The target is ADP-ribosyl cyclase/cyclic ADP-ribose hydrolase from Vitis: MASTSICRASSTSSNPRSYDVFLSFRGGDTRKNFTDHLYTTLATHGIHTFRDDEELEKGGDIAADLSRAIEESRIFIIIFSKNYAYSRWCLNELLKIIECMTRKESMVVPIFYHVPPRDVRNQSGSFDDAFTFHEKDADQKKKEMVEKWRIALTKAANISGWHVENQ

The starting nanobody, numbered sequentially rather than by an antibody scheme: DVQLQASGGGSVQAGGSLRLSCVASQNISRFFVMGWYRQVPGSQRERVALIIDDDAVYAGSVEGRFTISRDNAKNSIYLQMNNLKPEDSAVYYCRASNLYDYWGQGTQVTVSS

In silico complex, binder last:
Amino acid sequence: MASTSICRASSTSSNPRSYDVFLSFRGGDTRKNFTDHLYTTLATHGIHTFRDDEELEKGGDIAADLSRAIEESRIFIIIFSKNYAYSRWCLNELLKIIECMTRKESMVVPIFYHVPPRDVRNQSGSFDDAFTFHEKDADQKKKEMVEKWRIALTKAANISGWHVENQ
Amino acid sequence: DVQLQASGGGSVQAGGSLRLSCVASQNISRFFVMGWYRQVPGSQRERVALIIDDDAVYAGSVEGRFTISRDNAKNSIYLQMNNLKPEDSAVYYCRASNLYDYWGQGTQVTVSS
């Protein structure tokens, strides 16, 4: 059992650039209609930004890059969207971000993109739907992981953030 | 835009069967999750069944009696309801979801003793 987290363990990195912002999002929901625009705007202003897009990370060995990006990021922007919680990748990443925030007091900015914050906080609506699939035929280990994911979502949703609604 | 047409409701006696249909105006492969919900007057709409690709989940009260399925060629999902009980009486709504939720107009199911 490690006594340090990803956010504290990488003090000896040889990477010449740290990240200012880490974007956590579900690409299928937000990439073209929000996340790419946010990324481009940040990049145009010289803000070094990591995009953790589950769809772009398939088939690559990016676990080390993810750990380094989280450790080296100053601000975490988490873009919650209707299908965010269906992705085990996004949920596991969220666990790492929340652990880092709890120990380092890193800045976390939730964006509630076309989802009410209460759905994230309480895992209701589409978030409950997602957990129904995660809980299908779950053994004890999976149930414990599901509970960690739920706790992380609740913690993230209790942080002051921005609600984006399209009406 | 996206329109969902629910049909197949009606009146049956307890123990009977009905098959609900929901036809989408667009290719249903565009939706991440689809499903069926039901509502009785004065209550909140409750989830009955959801489907993602071939994977389905059911409310405990209908598991073993109801089967959700989809047919991409017909842009449709279905709910086969067997061994119906009076407590299954409700308006049934189909739902399709990607970034947004789309709902059908509902179809009434009435199960008499």

All structures and outcomes here were predicted by computer, and none was measured in an experiment.

## Trial 1: Four swaps in CDR2

Together, L50Y, I51Y, D55L and A56W made the modelled interface deteriorate sharply. In the parent sequence, L50 and D55 lay against the target's F133, which I51 only grazed. D55 also formed a salt bridge with the target's K136, and A56 a backbone hydrogen bond to it. Leucine cannot keep that bridge, and three new aromatic rings may have crowded the loop, but the variant could not be placed reliably enough to tell.

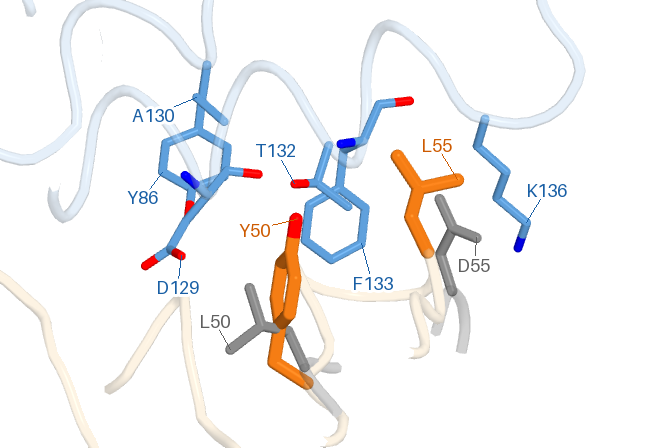
L50Y and D55L laid onto the parent pose near target D129, F133 and K136, with old side chains gray, new ones orange and target residues blue. Throughout, dashed lines are the polar contacts of just the one model drawn; the text goes by what most predictions agree on, which may be fewer bonds.

## Trial 2: CDR2 and CDR3

The combination L50M, D55E, S97T and Y100L underperformed badly in silico. Besides altering two contacts with the target's F133, it changed S97, at the edge of target K82, and removed Y100, which had rested on target H114 and hydrogen-bonded to N166. The binding mode became uncertain, and no single swap could be blamed.

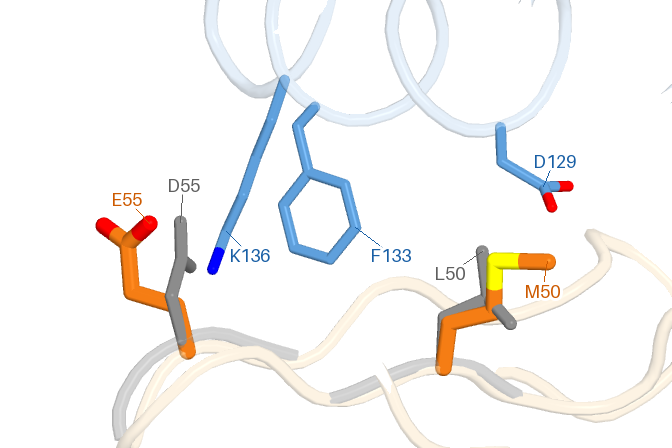
L50M and D55E superimposed on the parent pose beside target D129, F133 and K136.

## Trial 3: Three loops at once

F32S, L50H, I52M and D101E were predicted to be harmful as a set. The binder's F32, L50 and I52 had covered the target's Y86 and F133 between them, while D101 paired with target K82. Serine and histidine plausibly gave those rings poorer cover, though the model settled on no clear arrangement.

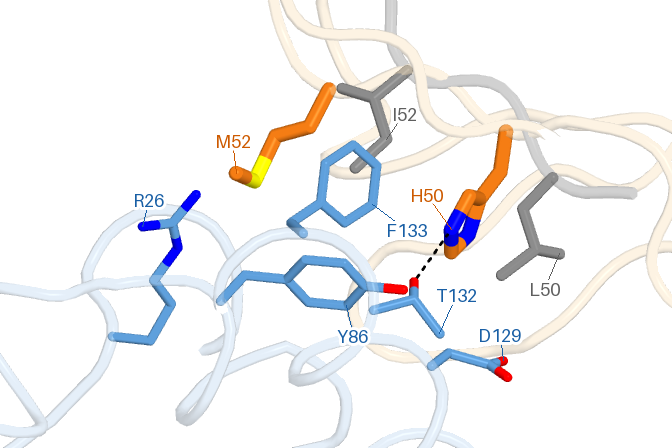
L50H and I52M near target Y86, D129 and F133.

## Trial 4: Position 32

F32I alone underperformed the parent sequence in silico. The phenylalanine, in CDR1, had lain against the target's N83 and Y86. Isoleucine is also hydrophobic, but smaller and branched close to the backbone. In this background it may have supplied too little surface, and the docking became unreliable.

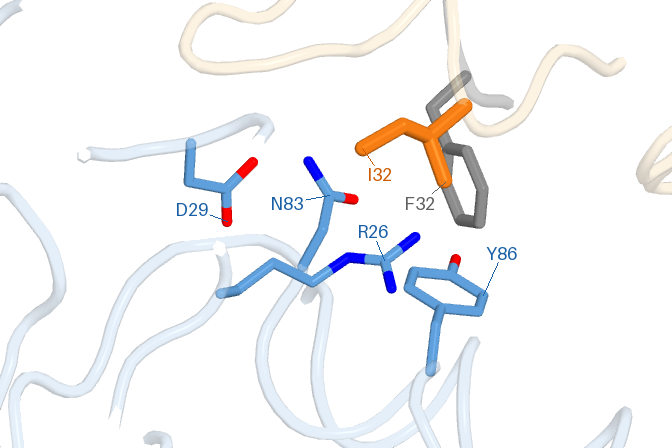
F32I beside target N83 and Y86.

## Trial 5: Position 51

I51R was predicted to be strongly deleterious. The isoleucine had only brushed the target's F133, so lost contact hardly explains the result. This position commonly points into the nanobody core, where a charge could unsettle CDR2, but there was no trustworthy complex to confirm that.

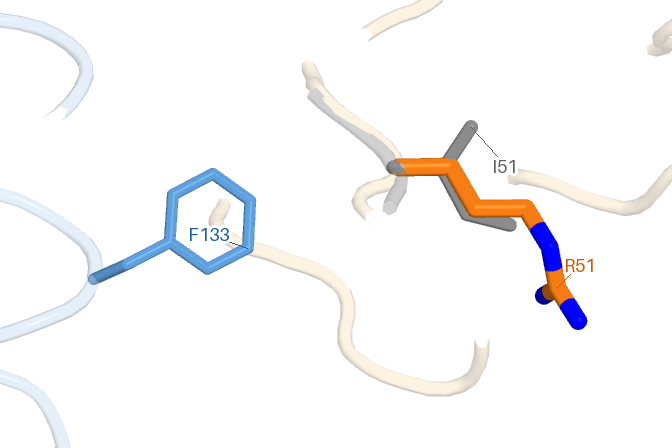
I51R laid onto the parent pose near target F133.

## Trial 6: Positions 51 and 97

With I51L and S97D, the modelled interface deteriorated greatly. The original residues had made only glancing contact with the target's F133 and K82, respectively. An aspartate near a lysine might have formed a salt bridge, yet no dependable pose emerged. The contacts left this loss unexplained.

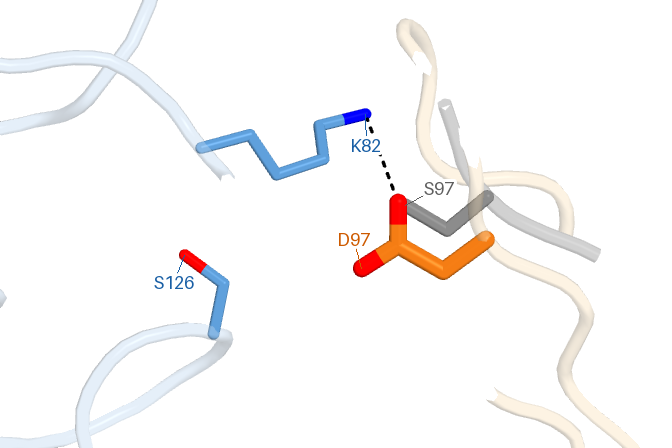
S97D near target K82 and S126.

## Trial 7: Position 55

D55E was predicted to be harmful, and its placement on the target was uncertain. The aspartate had sat against the target's F133 while pairing with K136. Glutamate keeps the charge and adds one methylene, so the result suggests that reach mattered here as well as charge.

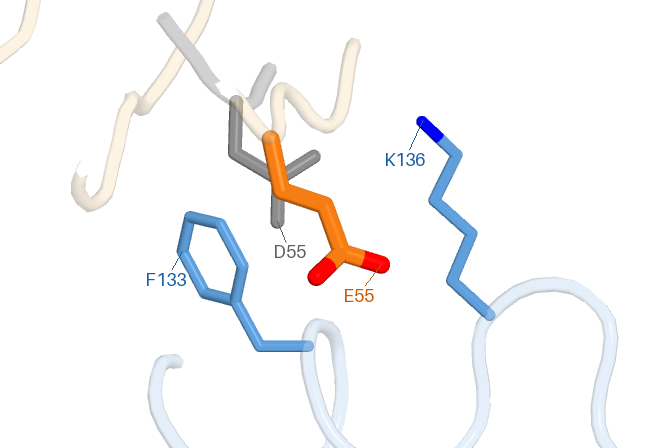
D55E beside target F133 and K136.

## Trial 8: Across the three loops

A variant carrying F32L, L50F, S97N and L99E underperformed in silico. The swaps reshaped the side chains facing the target's Y86 and F133 and altered the one skirting K82. They also put a charge where L99 had met target Y113 and H114. Without a credible pose, these effects could not be separated.

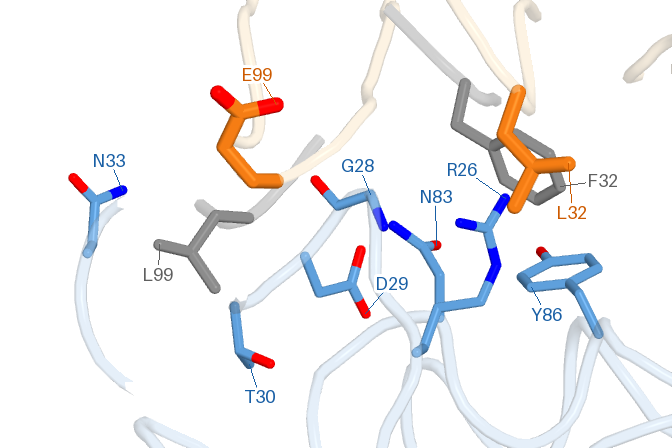
L99E and F32L near target D29, N33, N83 and Y86.

## Trial 9: Positions 56 and 98

A56E with N98H was predicted to be very harmful. Both original residues had made backbone hydrogen bonds, A56 to the target's K136 and N98 to its N83. Such bonds depend on loop shape, which new side chains can disturb indirectly. That remained a guess, since the variant found no well-defined position.

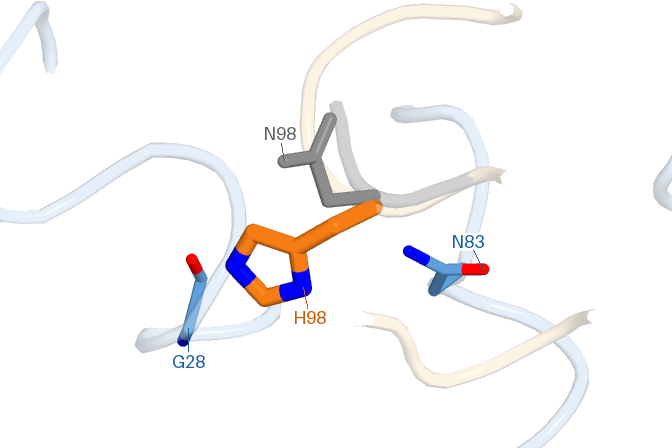
N98H superimposed on the parent pose near target G28 and N83.

## Trial 10: Two charges in CDR3

The modelled interface deteriorated when S97D was paired with L99K. An acid replaced the serine bordering the target's K82, and a base replaced the leucine lying on target Y113 and H114. The new lysine might have been repelled by K82, but the complex was too uncertain to show this.

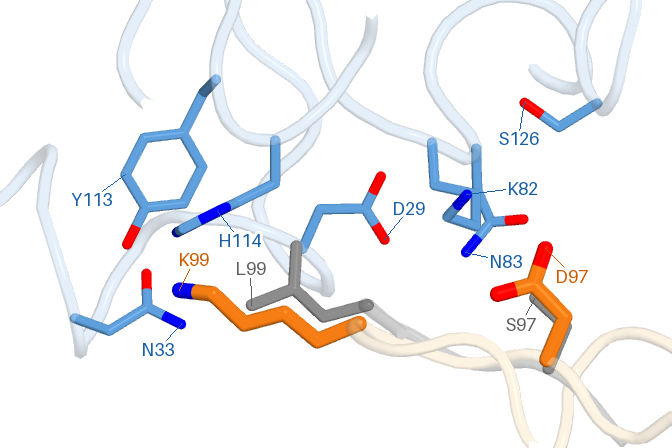
L99K and S97D laid onto the parent pose near target K82, Y113 and H114.

## Trial 11: Positions 50 and 97

L50E and S97I together were predicted to be highly deleterious. L50 had nestled against the target's D129 and F133, so glutamate would bring a negative charge to both an acid and a nonpolar ring. That is a plausible cause, although S97I also added bulk near target K82 and no convincing pose was found.

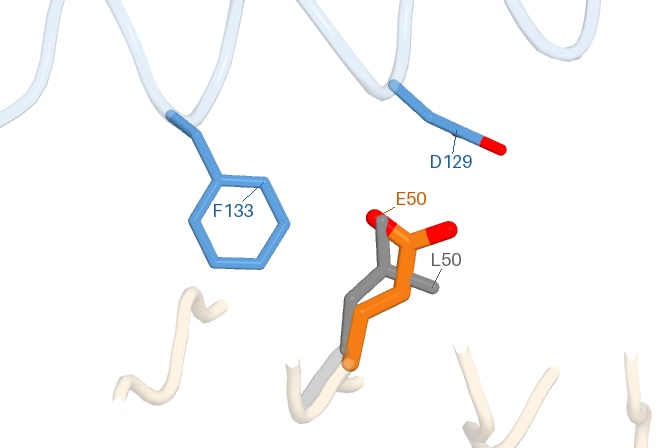
L50E overlaid on the parent pose beside target D129 and F133.

## Trial 12: Positions 99 and 100

L99N with Y100F outperformed the parent sequence by a wide margin in silico. Position 99 left the target's Y113 and H114, and the asparagine instead lay against target D29 and hydrogen-bonded to its backbone. F100, lacking the tyrosine hydroxyl, gave up target H114 and N166 and only grazed K82. CDR3 appeared to have found a better seat, though neither swap could be credited alone. This variant became the parent sequence.

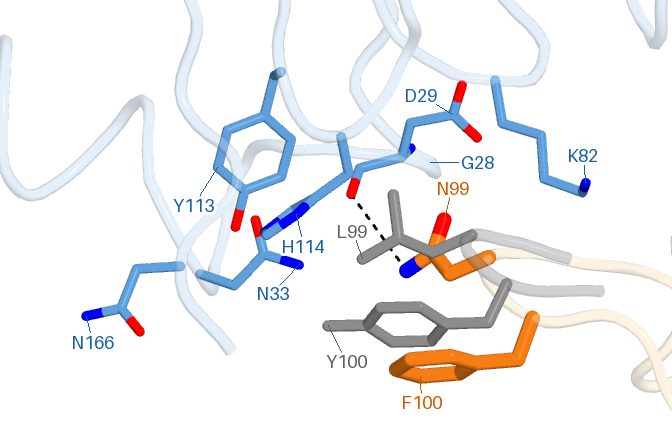
L99N and Y100F with target D29, K82, Y113, H114 and N166.

## Trial 13: Positions 32 and 56

On the new parent sequence, F32M and A56T made the modelled interface deteriorate severely. Flexible methionine replaced the ring lying on the target's N83 and Y86, and branched threonine replaced the alanine whose backbone bonded to target K136. Either could have contributed, as the variant no longer docked convincingly.

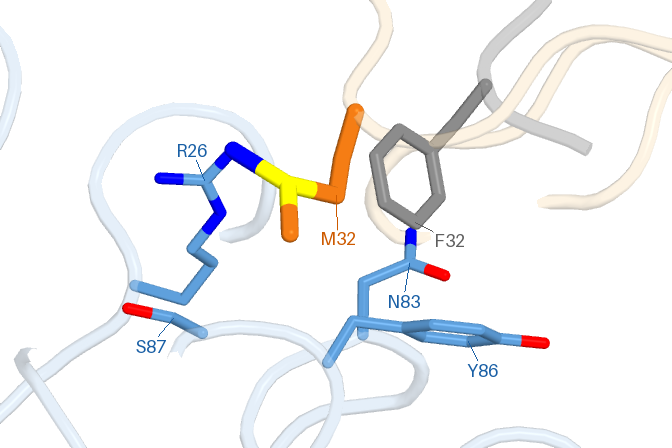
F32M near target N83 and Y86.

## Trial 14: One swap in CDR2, three in CDR3

I52H, R95N, S97W and N98Y were jointly predicted to be very harmful. I52 had touched the target's Y86 and F133. R95 had formed a salt bridge with target D129, despite lying near the like charge of K82. Losing that bridge and adding large rings beside target K82 and N83 may both have hurt, but the pose was too doubtful to say.

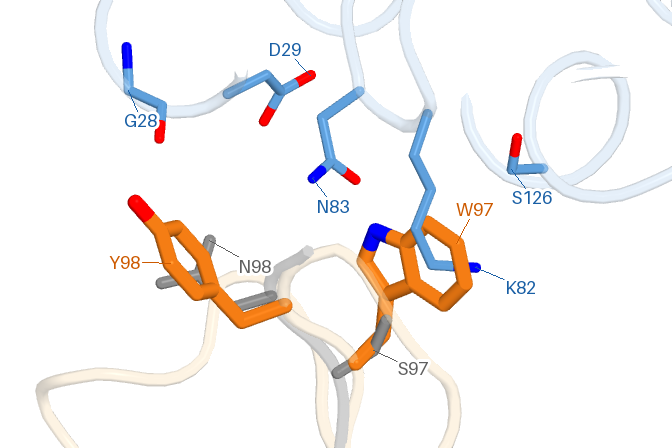
S97W and N98Y laid onto the parent pose near target K82 and N83.

## Trial 15: CDR1, CDR2 and the tip of CDR3

F32I, I52K, N99D and F100E were predicted to be beneficial together. I32 kept the contacts with the target's N83 and Y86, and K52 those with Y86 and F133, presumably through the hydrocarbon part of its side chain. D99 exchanged target D29 for a salt bridge with target R31, and E100 made a backbone hydrogen bond to target K82. The binder's S97 and N98 also gained hydrogen bonds to K82, and its V33 came against target F133.

The closer engagement of K82 may explain the gain, but no swap was isolated. F32I had been harmful alone in trial 4, so either its effect depended on context or the others outweighed it. All four swaps passed into the parent sequence.

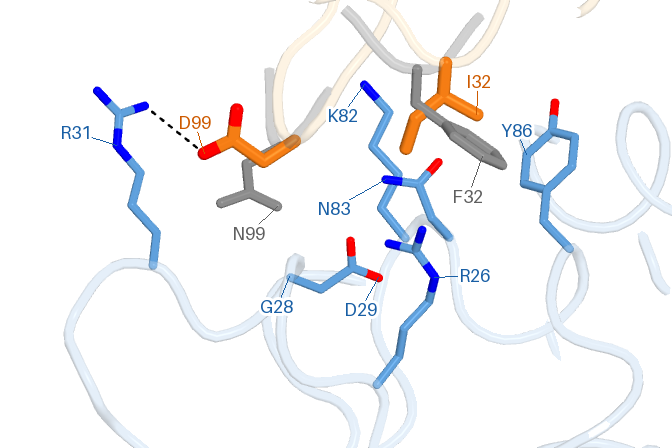
N99D and F32I near target D29, R31, N83 and Y86.

## Trial 16: Position 50

L50F underperformed the updated parent sequence in silico. Phenylalanine lay against the target's D129 and F133, just as leucine had, so the contacts did not explain the loss. Leucine's size and shape may simply have fitted better, consistent with every variant that replaced it faring worse.

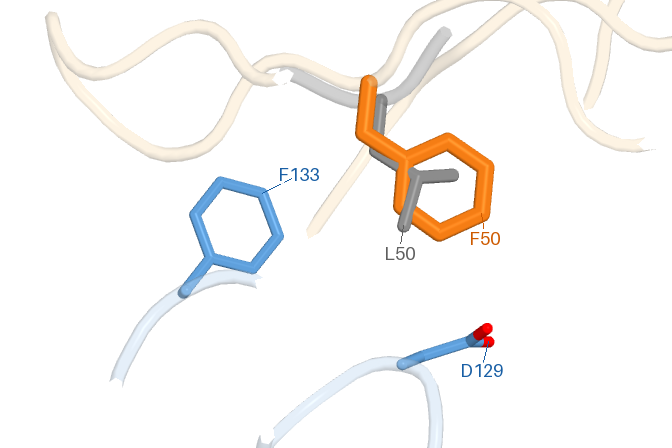
L50F beside target D129 and F133.

## Trial 17: Position 99

With D99L, the modelled interface improved. The salt bridge to the target's R31 disappeared, while leucine settled against target D29 and made a backbone hydrogen bond to K82. An exposed ion pair can be worth little, and removing an acid near D29 may also have helped. The swap was kept, restoring the starting residue with different partners.

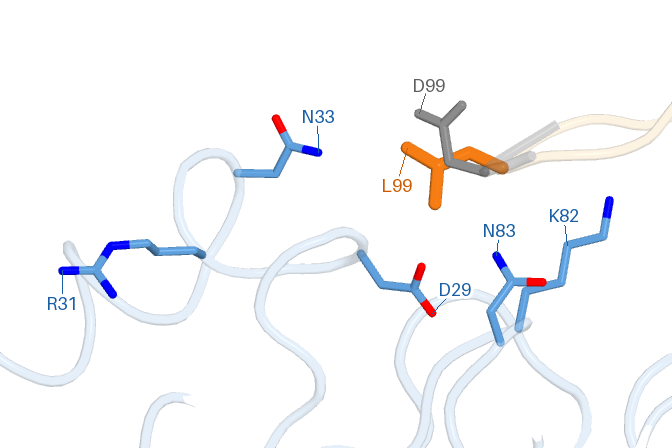
D99L near target D29, R31 and K82.

## What the predictions favor

The variant from trial 17 was the best overall. It differed from the start by F32I, I52K and Y100E, far outperformed it in silico, and had a confidently predicted interface.

Its sequence: DVQLQASGGGSVQAGGSLRLSCVASQNISRFIVMGWYRQVPGSQRERVALIKDDDAVYAGSVEGRFTISRDNAKNSIYLQMNNLKPEDSAVYYCRASNLEDYWGQGTQVTVSS

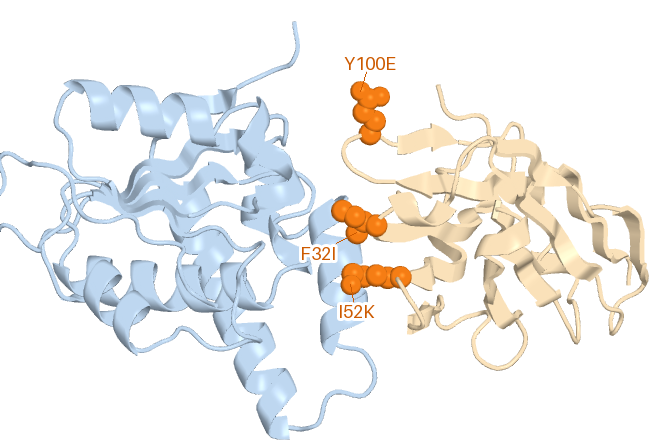
The whole final complex, with the target pale blue, the binder pale orange and side chains that differ from the start as orange spheres.

The predictions favored nonpolar cover for the target's helical Y86 and F133, supplied by the binder's I32, V33, L50, V57 and the long side chain of K52. Around this patch, they favored matched charges: binder R47 with target D128 and D129, R95 with D129, the short acid D55 with K136, and D101 with K82.

The target's K82 and N83 loop was best met by a CDR3 rich in hydrogen bonds, from S97 and through backbone bonds at positions 98 to 100. At binder position 99, leucine against target D29 was preferred to aspartate paired with R31.

The single swaps to avoid were a ring at binder position 50, arginine at 51 and a longer acid at 55. Replacing A56 or S97 also accompanied losses, though only in combinations. Position 32 called for caution, since isoleucine there was harmful alone in the starting design yet was present in the best one.